User: The target is small ribosomal subunit protein bS6 from Desulfobacter.

Target sequence: MRKYETVFISDSDMSDQAREELLERVRSIIERENGILLNVDEWGLKKLSYEIKKKLRGYYVCLTYGGTGALVTELERNFRLSDFIMKFMTILITEHVTEESLRQEAEEAKAAAQQAEESATKAEAVPQEAEVKKDQGDAEETSDKAEENADDQDDAQETESKKTSEPAEESKE

Starting binder: MSREELVEEARRFFGFVAFNFGPEYAEGFMDDVPRMSLSFLRKAAEGAKAIREANDDEEYEAVRRTLEELRAEWRRLFGQ

In silico complex, binder last:
């Protein structure tokens, strides 16, 4: 088995009910193809980096799952048929994973999510907390952002998305 | 976080880059990611979190700068 990650963007005008039904269909496909769903990460409504189907916003979901190439083929086939899917892409994250290791990872992810919810609730009751502590990368992100604003002038990408050609060899650094 | 976990996070970053900016920006990286330094891998993992959270042009621009720095380092090691 392999670990895959599929990112997809659904229509921003899609109802919550239709979105829930889409996710249930995704789970059903993964189960039917003997896969293991590890995570459904809903990034939510985001500004697109470029216009897709005349829209500037879309609802991002990132699926992490274990399975075979046949699962990926079937999942992507369903996405191509859906009128609500604006874009999708599947990435191979890890080759040669066992079903046992994937199921263990899925159980650990559930446990971690449950514990984070309990800790957040407890933190509100007791303001003695180090909640901003874990990911220390926040400072680096701000410094990197400050360098970019001078070089990013080719921001008018309205028609380029249709051509899908991006030979940006002239990247500066 | 283990080196293997960092490699996975870095692959996520370059996948998100291909998804948001175009596949040519991630071409060749997947094969070389396991061979990059821990410093590179951590910066790519931070980029994965940044692109996930990006919601305006400034935030996307910051991700593009991180990508350009990582690409320059990768080219110096393998692609030059």
């Amino acid at each position: 088995m392999r670990k895959y990650e599929t990112v997809f963007i659904s229509d921003s005008d899609m109802s919550d009910q239709a979105r829930e039904e889409l996710l249930e269909r995704v789970r059903s496909i993964i189960e039917r193809e003997n896969g293991i769903l590890l995570n459904v990460d809903e990034w939510g409504l985001k500004k697109l980096s470029y216009e897709i189907k005349k829209k500037l916003r879309g609802y991002y979901v990132c699926l992490t799952y274990g399975g075979t190439g046949a699962l990926v083929t079937e999942l992507e086939r369903n996405f191509r048929l859906s009128d609500f899917i604006m874009k999708f892409m599947t990435i191979l994250i890890t080759e040669h994973v066992t079903e046992e290791s994937l199921r263990q990872e899925a159980e650990e992810a559930k446990a971690a999510a449950q514990q984070a919810e309990e800790s957040a609730t407890k933190a509100e009751a007791v303001p003695q907390e180090a909640e901003v502590k874990k990911d220390q990368g926040d400072a680096e992100e701000t410094s990197d952002k400050a360098e970019e604003n001078a070089d990013d002038q080719d921001d008018a990408q309205e028609t380029e998305s249709k051509k899908t050609s991006e030979p940006a060899e002239e990247s500066k650094e | 976080m283990s080196r293997e976990e960092l490699v996975e996070e870095a692959r996520r970053f370059f996948g998100f880059v291909a998804f948001n900016f175009g596949p040519e920006y991630a071409e060749g990286f997947m094969d070389d990611v396991p061979r990059m330094s821990l410093s590179f891998l951590r910066k790519a993992a931070e980029g994965a979190k940044a692109i996930r959270e990006a919601n305006d042009d400034e935030e996307y621009e910051a991700v593009r700068r991180t990508l350009e720095e990582l690409r320059a380092e990768w080219r110096r090691l393998f692609g030059q």

All structures and outcomes discussed here are computed predictions, unverified by experiment.

If we introduce E58N+R65P into this starting template, should we expect it to improve?

Advisor: No, expect a steep decline. Neither Glu58 nor Arg65, on binder helix 4, makes steady target contact, yet the variant has no reliable placement. Proline may disrupt the helix, but this trial cannot separate the mutations.

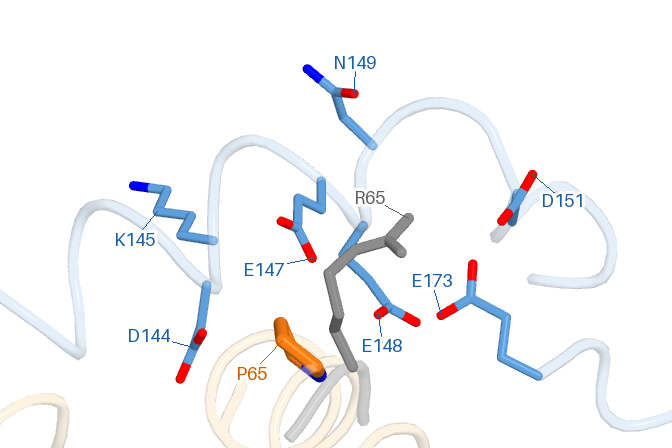
R65P overlaid on the template's pose, with the old side chain gray, the new one orange and target residues, including Glu147 and Glu148, blue. These views use one predicted model apiece and draw its polar contacts as dashes; the text goes by what most predictions agree on, which may be fewer bonds.

User: After R11K+I51L, how well does this binder bind?

Advisor: Probably about as well as before. On binder helix 1, Lys11 rests against target Ile93 as arginine does, adding a hydrogen bond to its backbone. On helix 3, Leu51 keeps isoleucine's backbone bond to target Lys46. The binder shifts, and its Arg52 loses a backbone bond to that lysine, perhaps offsetting the gain. The template stays.

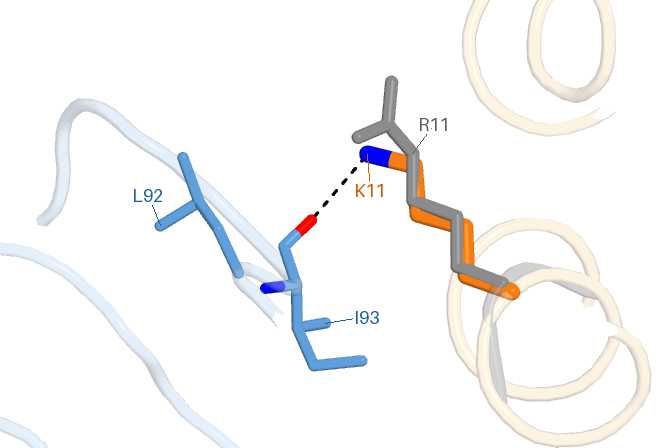
R11K beside target Leu92 and Ile93.

User: True or false: relative to the template, R12F+R65L would favor binding.

Advisor: False; it is predicted to strongly disfavor binding. Binder Arg12, on helix 1, forms a salt bridge with target Glu5, while Arg65 has no steady partner. No convincing complex emerges for the variant. Phenylalanine cannot supply that bridge, a plausible cause, though R65L may contribute.

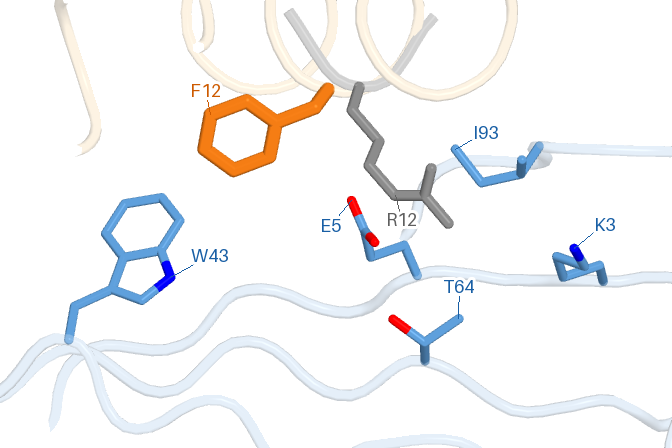
R12F overlaid on the template's pose near target Glu5, Thr64 and Ile93.

User: Any binding penalty from F16A+A54I?

Advisor: Yes, a large predicted penalty. Binder Phe16, on helix 1, lies against target Val7, Trp43 and Cys62, and binder loop residue Ala54 makes a backbone hydrogen bond to target Lys46. The variant's placement is uncertain. Alanine may leave a gap, or branched isoleucine may crowd the loop.

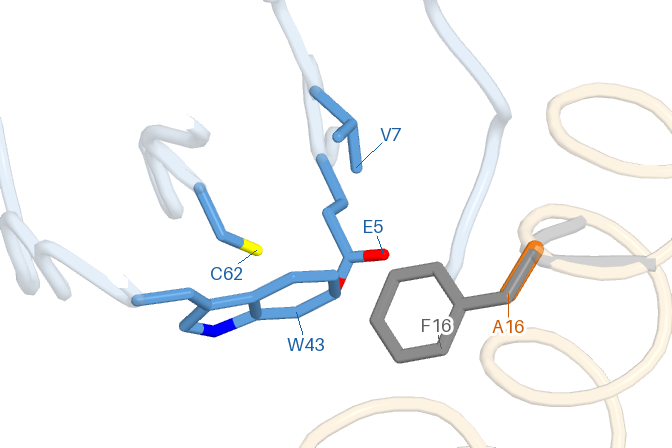
F16A with target Glu5, Val7, Trp43 and Cys62.

User: Can the F19H variant out-bind the template?

Advisor: No, it is expected to fall far short. Binder Phe19, on helix 1, nestles among target Val7, Phe8, Ile9, Tyr60, Lys87, Phe88 and Met89, with a backbone hydrogen bond to Lys87. With histidine, the binder finds no dependable fit, suggesting that a smaller, polar ring suits this largely hydrophobic patch poorly.

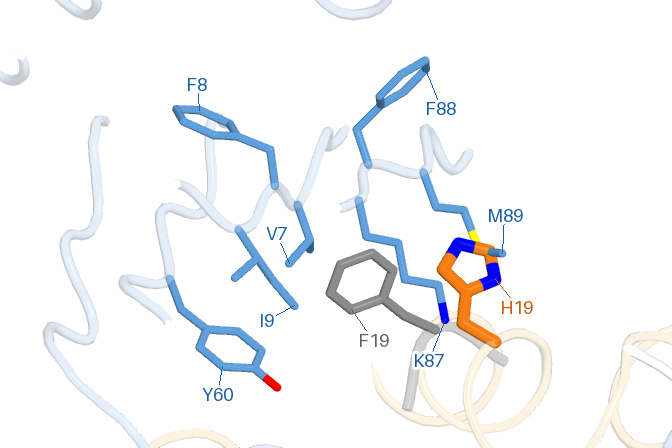
F19H overlaid on the template's pose among target Val7, Ile9, Tyr60 and Met89.

User: Does D57Y+A62E reduce binding to the target?

Advisor: Yes, it reduces predicted binding. On binder helix 4, Asp57 forms a salt bridge with target Lys47, whereas Tyr57 has no lasting contact, nor does position 62 before or after. The binder shifts, its Phe21 leaving target Ser49 and its Tyr60 leaving target Leu48 and Ser49. The charge pair may help hold this edge in place.

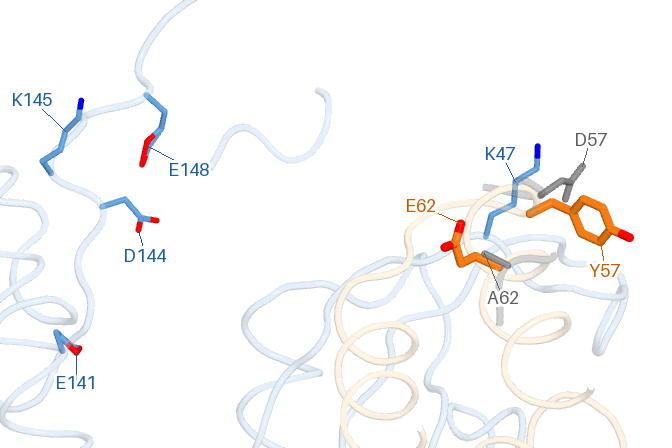
D57Y+A62E with target Lys47, Glu141 and Lys145.

User: If we introduce E58D, should we expect the binder to improve?

Advisor: No, expect a sharp decline. Aspartate keeps the charge and is only one carbon shorter, yet the variant cannot be placed reliably. Binder Glu58 has no steady target partner, so the contacts do not explain this.

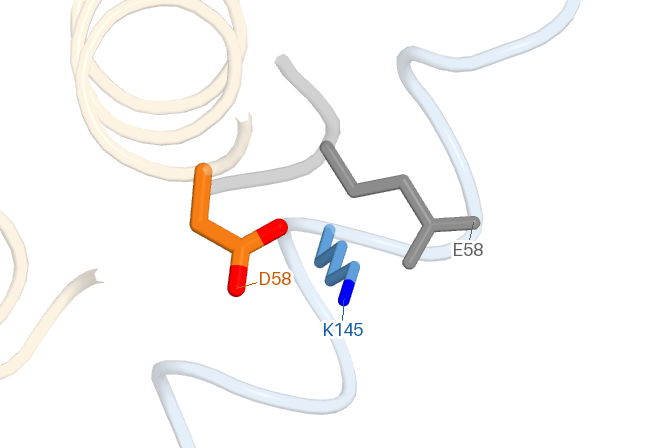
E58D overlaid on the template's pose near target Lys145.

User: After R11E+R52E, how well does this binder bind?

Advisor: Probably far less well than before. Binder Arg52, on helix 3, pairs with target Asp41 and leans on target Trp43. Glu52 still touches the tryptophan and hydrogen-bonds to it, but puts a negative charge beside the aspartate, probably causing repulsion. Binder position 11 also loses target Ile93, and binder Glu8 loses its hydrogen bond to target Thr94, so both mutations may matter.

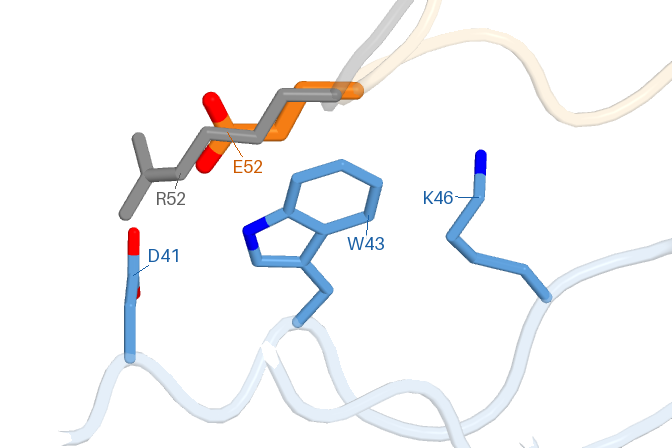
R52E with target Asp41, Trp43 and Lys46.

User: True or false: relative to the template, A54Q would favor binding.

Advisor: False; predicted binding suffers greatly. Binder Ala54 meets target Lys46 through a backbone bond that glutamine could in principle keep, yet no clear bound arrangement emerges. This loop may prefer a small residue.

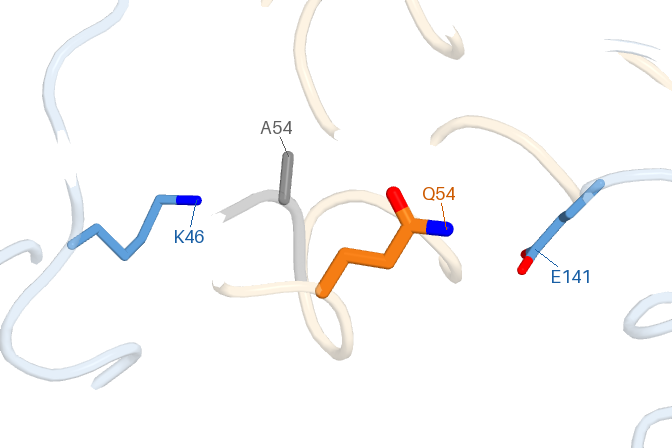
A54Q overlaid on the template's pose near target Lys46 and Glu141.

User: Any binding penalty from Y60T?

Advisor: Yes, a heavy one is predicted. Binder Tyr60, on helix 4, lies along target Lys47, Leu48 and Ser49 and hydrogen-bonds to the Lys47 backbone. The variant lacks a trustworthy placement, and threonine is probably too short to reach that stretch.

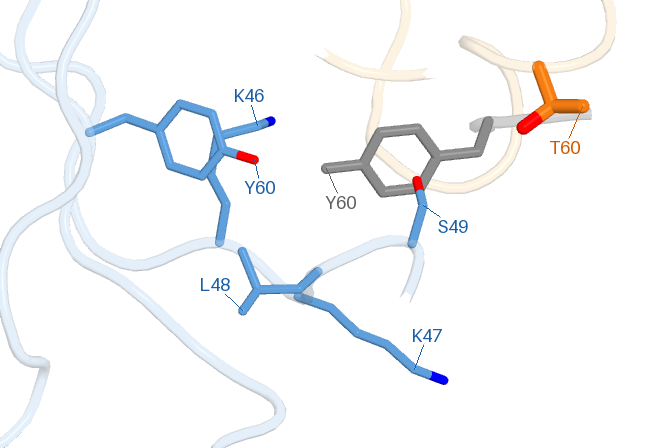
Binder mutation Y60T with target Lys47, Leu48 and Ser49.

User: Can the Y60F+E68V variant out-bind the template?

Advisor: No, it is predicted to fall short. Lacking the hydroxyl, binder Phe60 loses the bond to target Lys47 and touches only target Ser49. Binder Ile51 also loses its backbone bond to target Lys46. Position 68, on helix 4, has no steady contact either way, so the hydroxyl is the likelier explanation, though it is not tested alone.

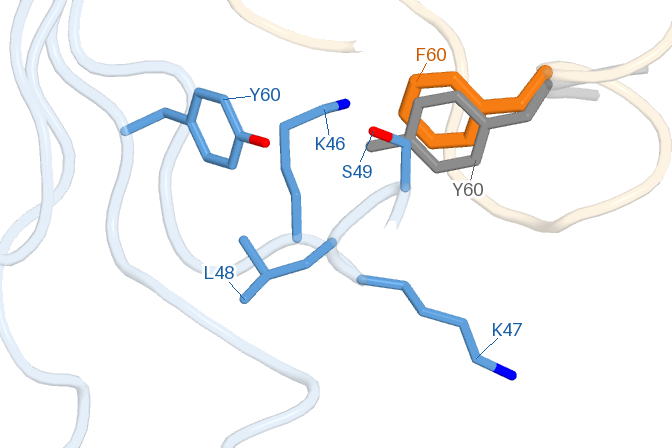
Binder mutation Y60F with target Lys46, Lys47, Leu48 and Ser49.

User: Does R52E+A54M reduce binding to the target?

Advisor: Yes, predicted binding drops sharply. In the template, Arg52 pairs with target Asp41, and both positions make backbone bonds to target Lys46. The variant has no credible docking. Charge repulsion and extra bulk in the loop could each contribute.

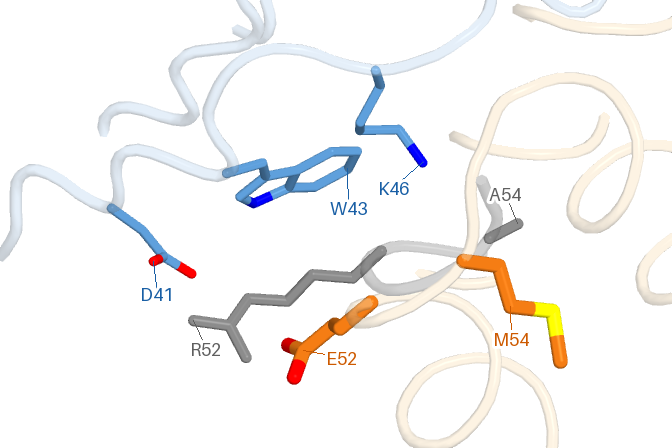
R52E+A54M overlaid on the template's pose near target Asp41, Trp43 and Lys46.

User: If we introduce E24A+R52E, should we expect the binder to improve?

Advisor: No, expect a decline. Binder loop position 24 has no steady contact before or after. The binder shifts, and its Glu52 stays against target Trp43 but loses the backbone bond to target Lys46. A like-charge pairing again replaces the salt bridge with target Asp41, the probable cost.

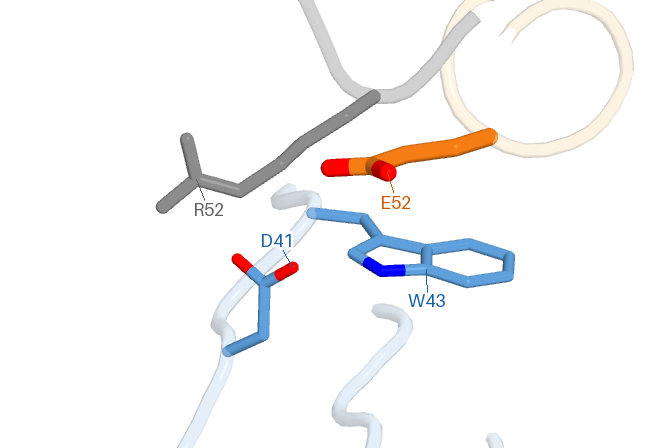
R52E beside target Asp41 and Trp43.

User: After F16R, how well does this binder bind?

Advisor: Probably far better than before. Binder Arg16 gives up phenylalanine's contacts with target Val7 and Cys62, keeps Trp43 and gains a salt bridge with target Glu5. The binder shifts, and its Arg12 gains a hydrogen bond to target Thr64. Arginine seems to suit a spot where an acid sits beside an aromatic ring, since it can engage both. This variant becomes the template.

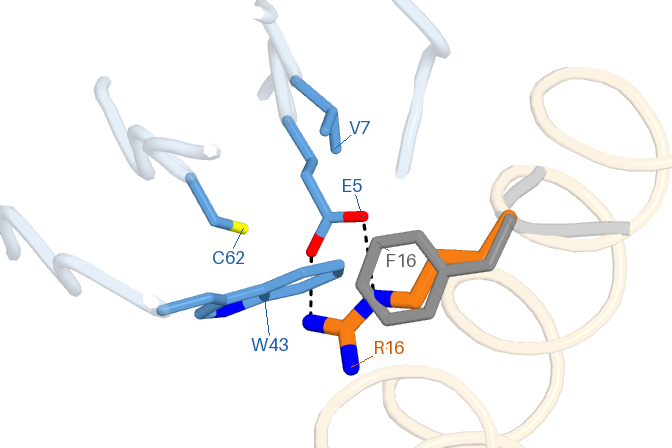
F16R with target Glu5, Val7, Trp43 and Cys62.

User: True or false: relative to the template, R11T+A54Y would favor binding.

Advisor: False; it is expected to disfavor binding. Binder Thr11 still touches target Ile93 but lacks the bond Arg11 now makes to its backbone. Binder Tyr54 keeps the backbone bond to target Lys46, adds packing there and bonds to the target Lys47 backbone. However, the binder shifts, and its Asn55 and Tyr60 lose their bonds to that backbone, while its Ile51 trades a bond to target Lys46 for contact with target Trp43. These losses may outweigh the gains.

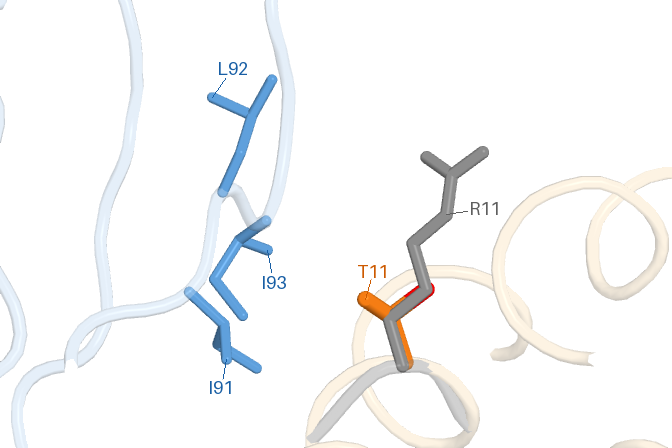
R11T near target Ile91, Leu92 and Ile93, with the template overlaid on the variant's pose.

User: Any binding penalty from F29V+D56S?

Advisor: None; it's a predicted bonus. Both positions lie in binder loops. Residue 29 has no steady target contact in either form, and Ser56, like Asp56, only grazes target Lys47. The binder repositions, but the contacts neither explain the gain nor single out a mutation. Both join F16R in the template.

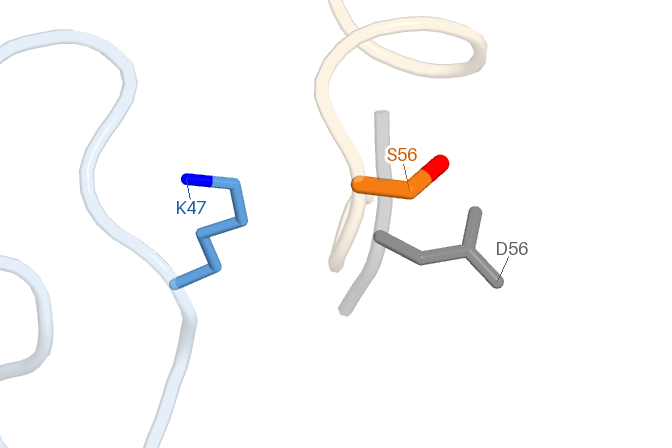
D56S beside target Lys47.

User: Can the E68R variant out-bind the template?

Advisor: No, the prediction is roughly a tie. The binder moves, but neither glutamate nor arginine at this helix 4 position steadily engages the target, which may be why the charge reversal is tolerated. The template stays.

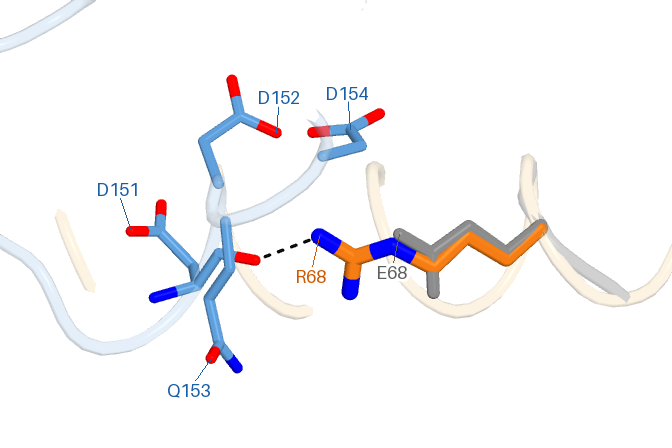
E68R near target Asp151, Asp152 and Asp154, with the template overlaid on the variant's pose.

User: Does A18F+S56E reduce binding to the target?

Advisor: Yes, a large reduction is predicted. Binder Ala18, on helix 1, sits against target Met89, while binder Ser56 just brushes target Lys47. The variant has no well-defined placement. Phenylalanine may be too bulky for alanine's space, though S56E cannot be ruled out.

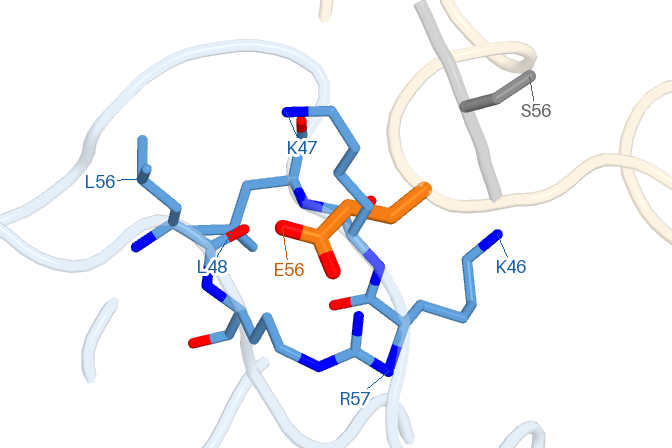
S56E overlaid on the template's pose near target Lys46, Lys47 and Arg57.

User: Which design ranks best overall, and what does this target want from a binder?

Advisor: The best carries F16R+F29V+D56S and is predicted to bind far better than the start, with a confidently modelled interface.

Its sequence is: MSREELVEEARRFFGRVAFNFGPEYAEGVMDDVPRMSLSFLRKAAEGAKAIREANSDEEYEAVRRTLEELRAEWRRLFGQ

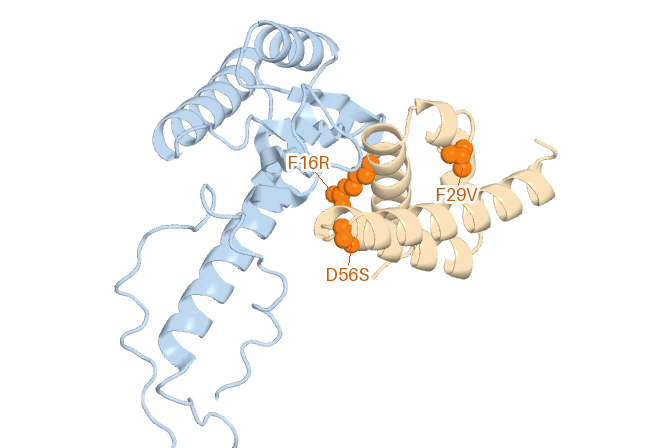
The whole final complex, with the target pale blue, the binder pale orange and the side chains changed by F16R+F29V+D56S as orange spheres.

On binder helix 1, the predictions favor arginines at 12 and 16 to pair with target Glu5, and phenylalanine at 19 for the hydrophobic patch around target Val7, Ile9 and Met89. Beside them, binder Glu8 pairs with target Lys3, a long basic residue at 11 covers target Ile93, and small Ala18 fits against target Met89.

Further along the binder, they favor Arg52 opposite target Asp41 and Trp43, alanine at 54, Asp57 opposite target Lys47, and Tyr60 with both ring and hydroxyl. Binder residues 51, 52, 54 and 55 add hydrogen bonds to target Lys46 and Lys47, each involving the backbone. Val29 and Ser56 are favored together, for unclear reasons.

Single mutations argue against histidine at binder position 19, glutamine at 54, aspartate at 58 and threonine at 60. Paired mutations suggest, less directly, avoiding an acid at 52, bulk at 18 or 54, loss of charge at 12 or 57, and proline within helix 4.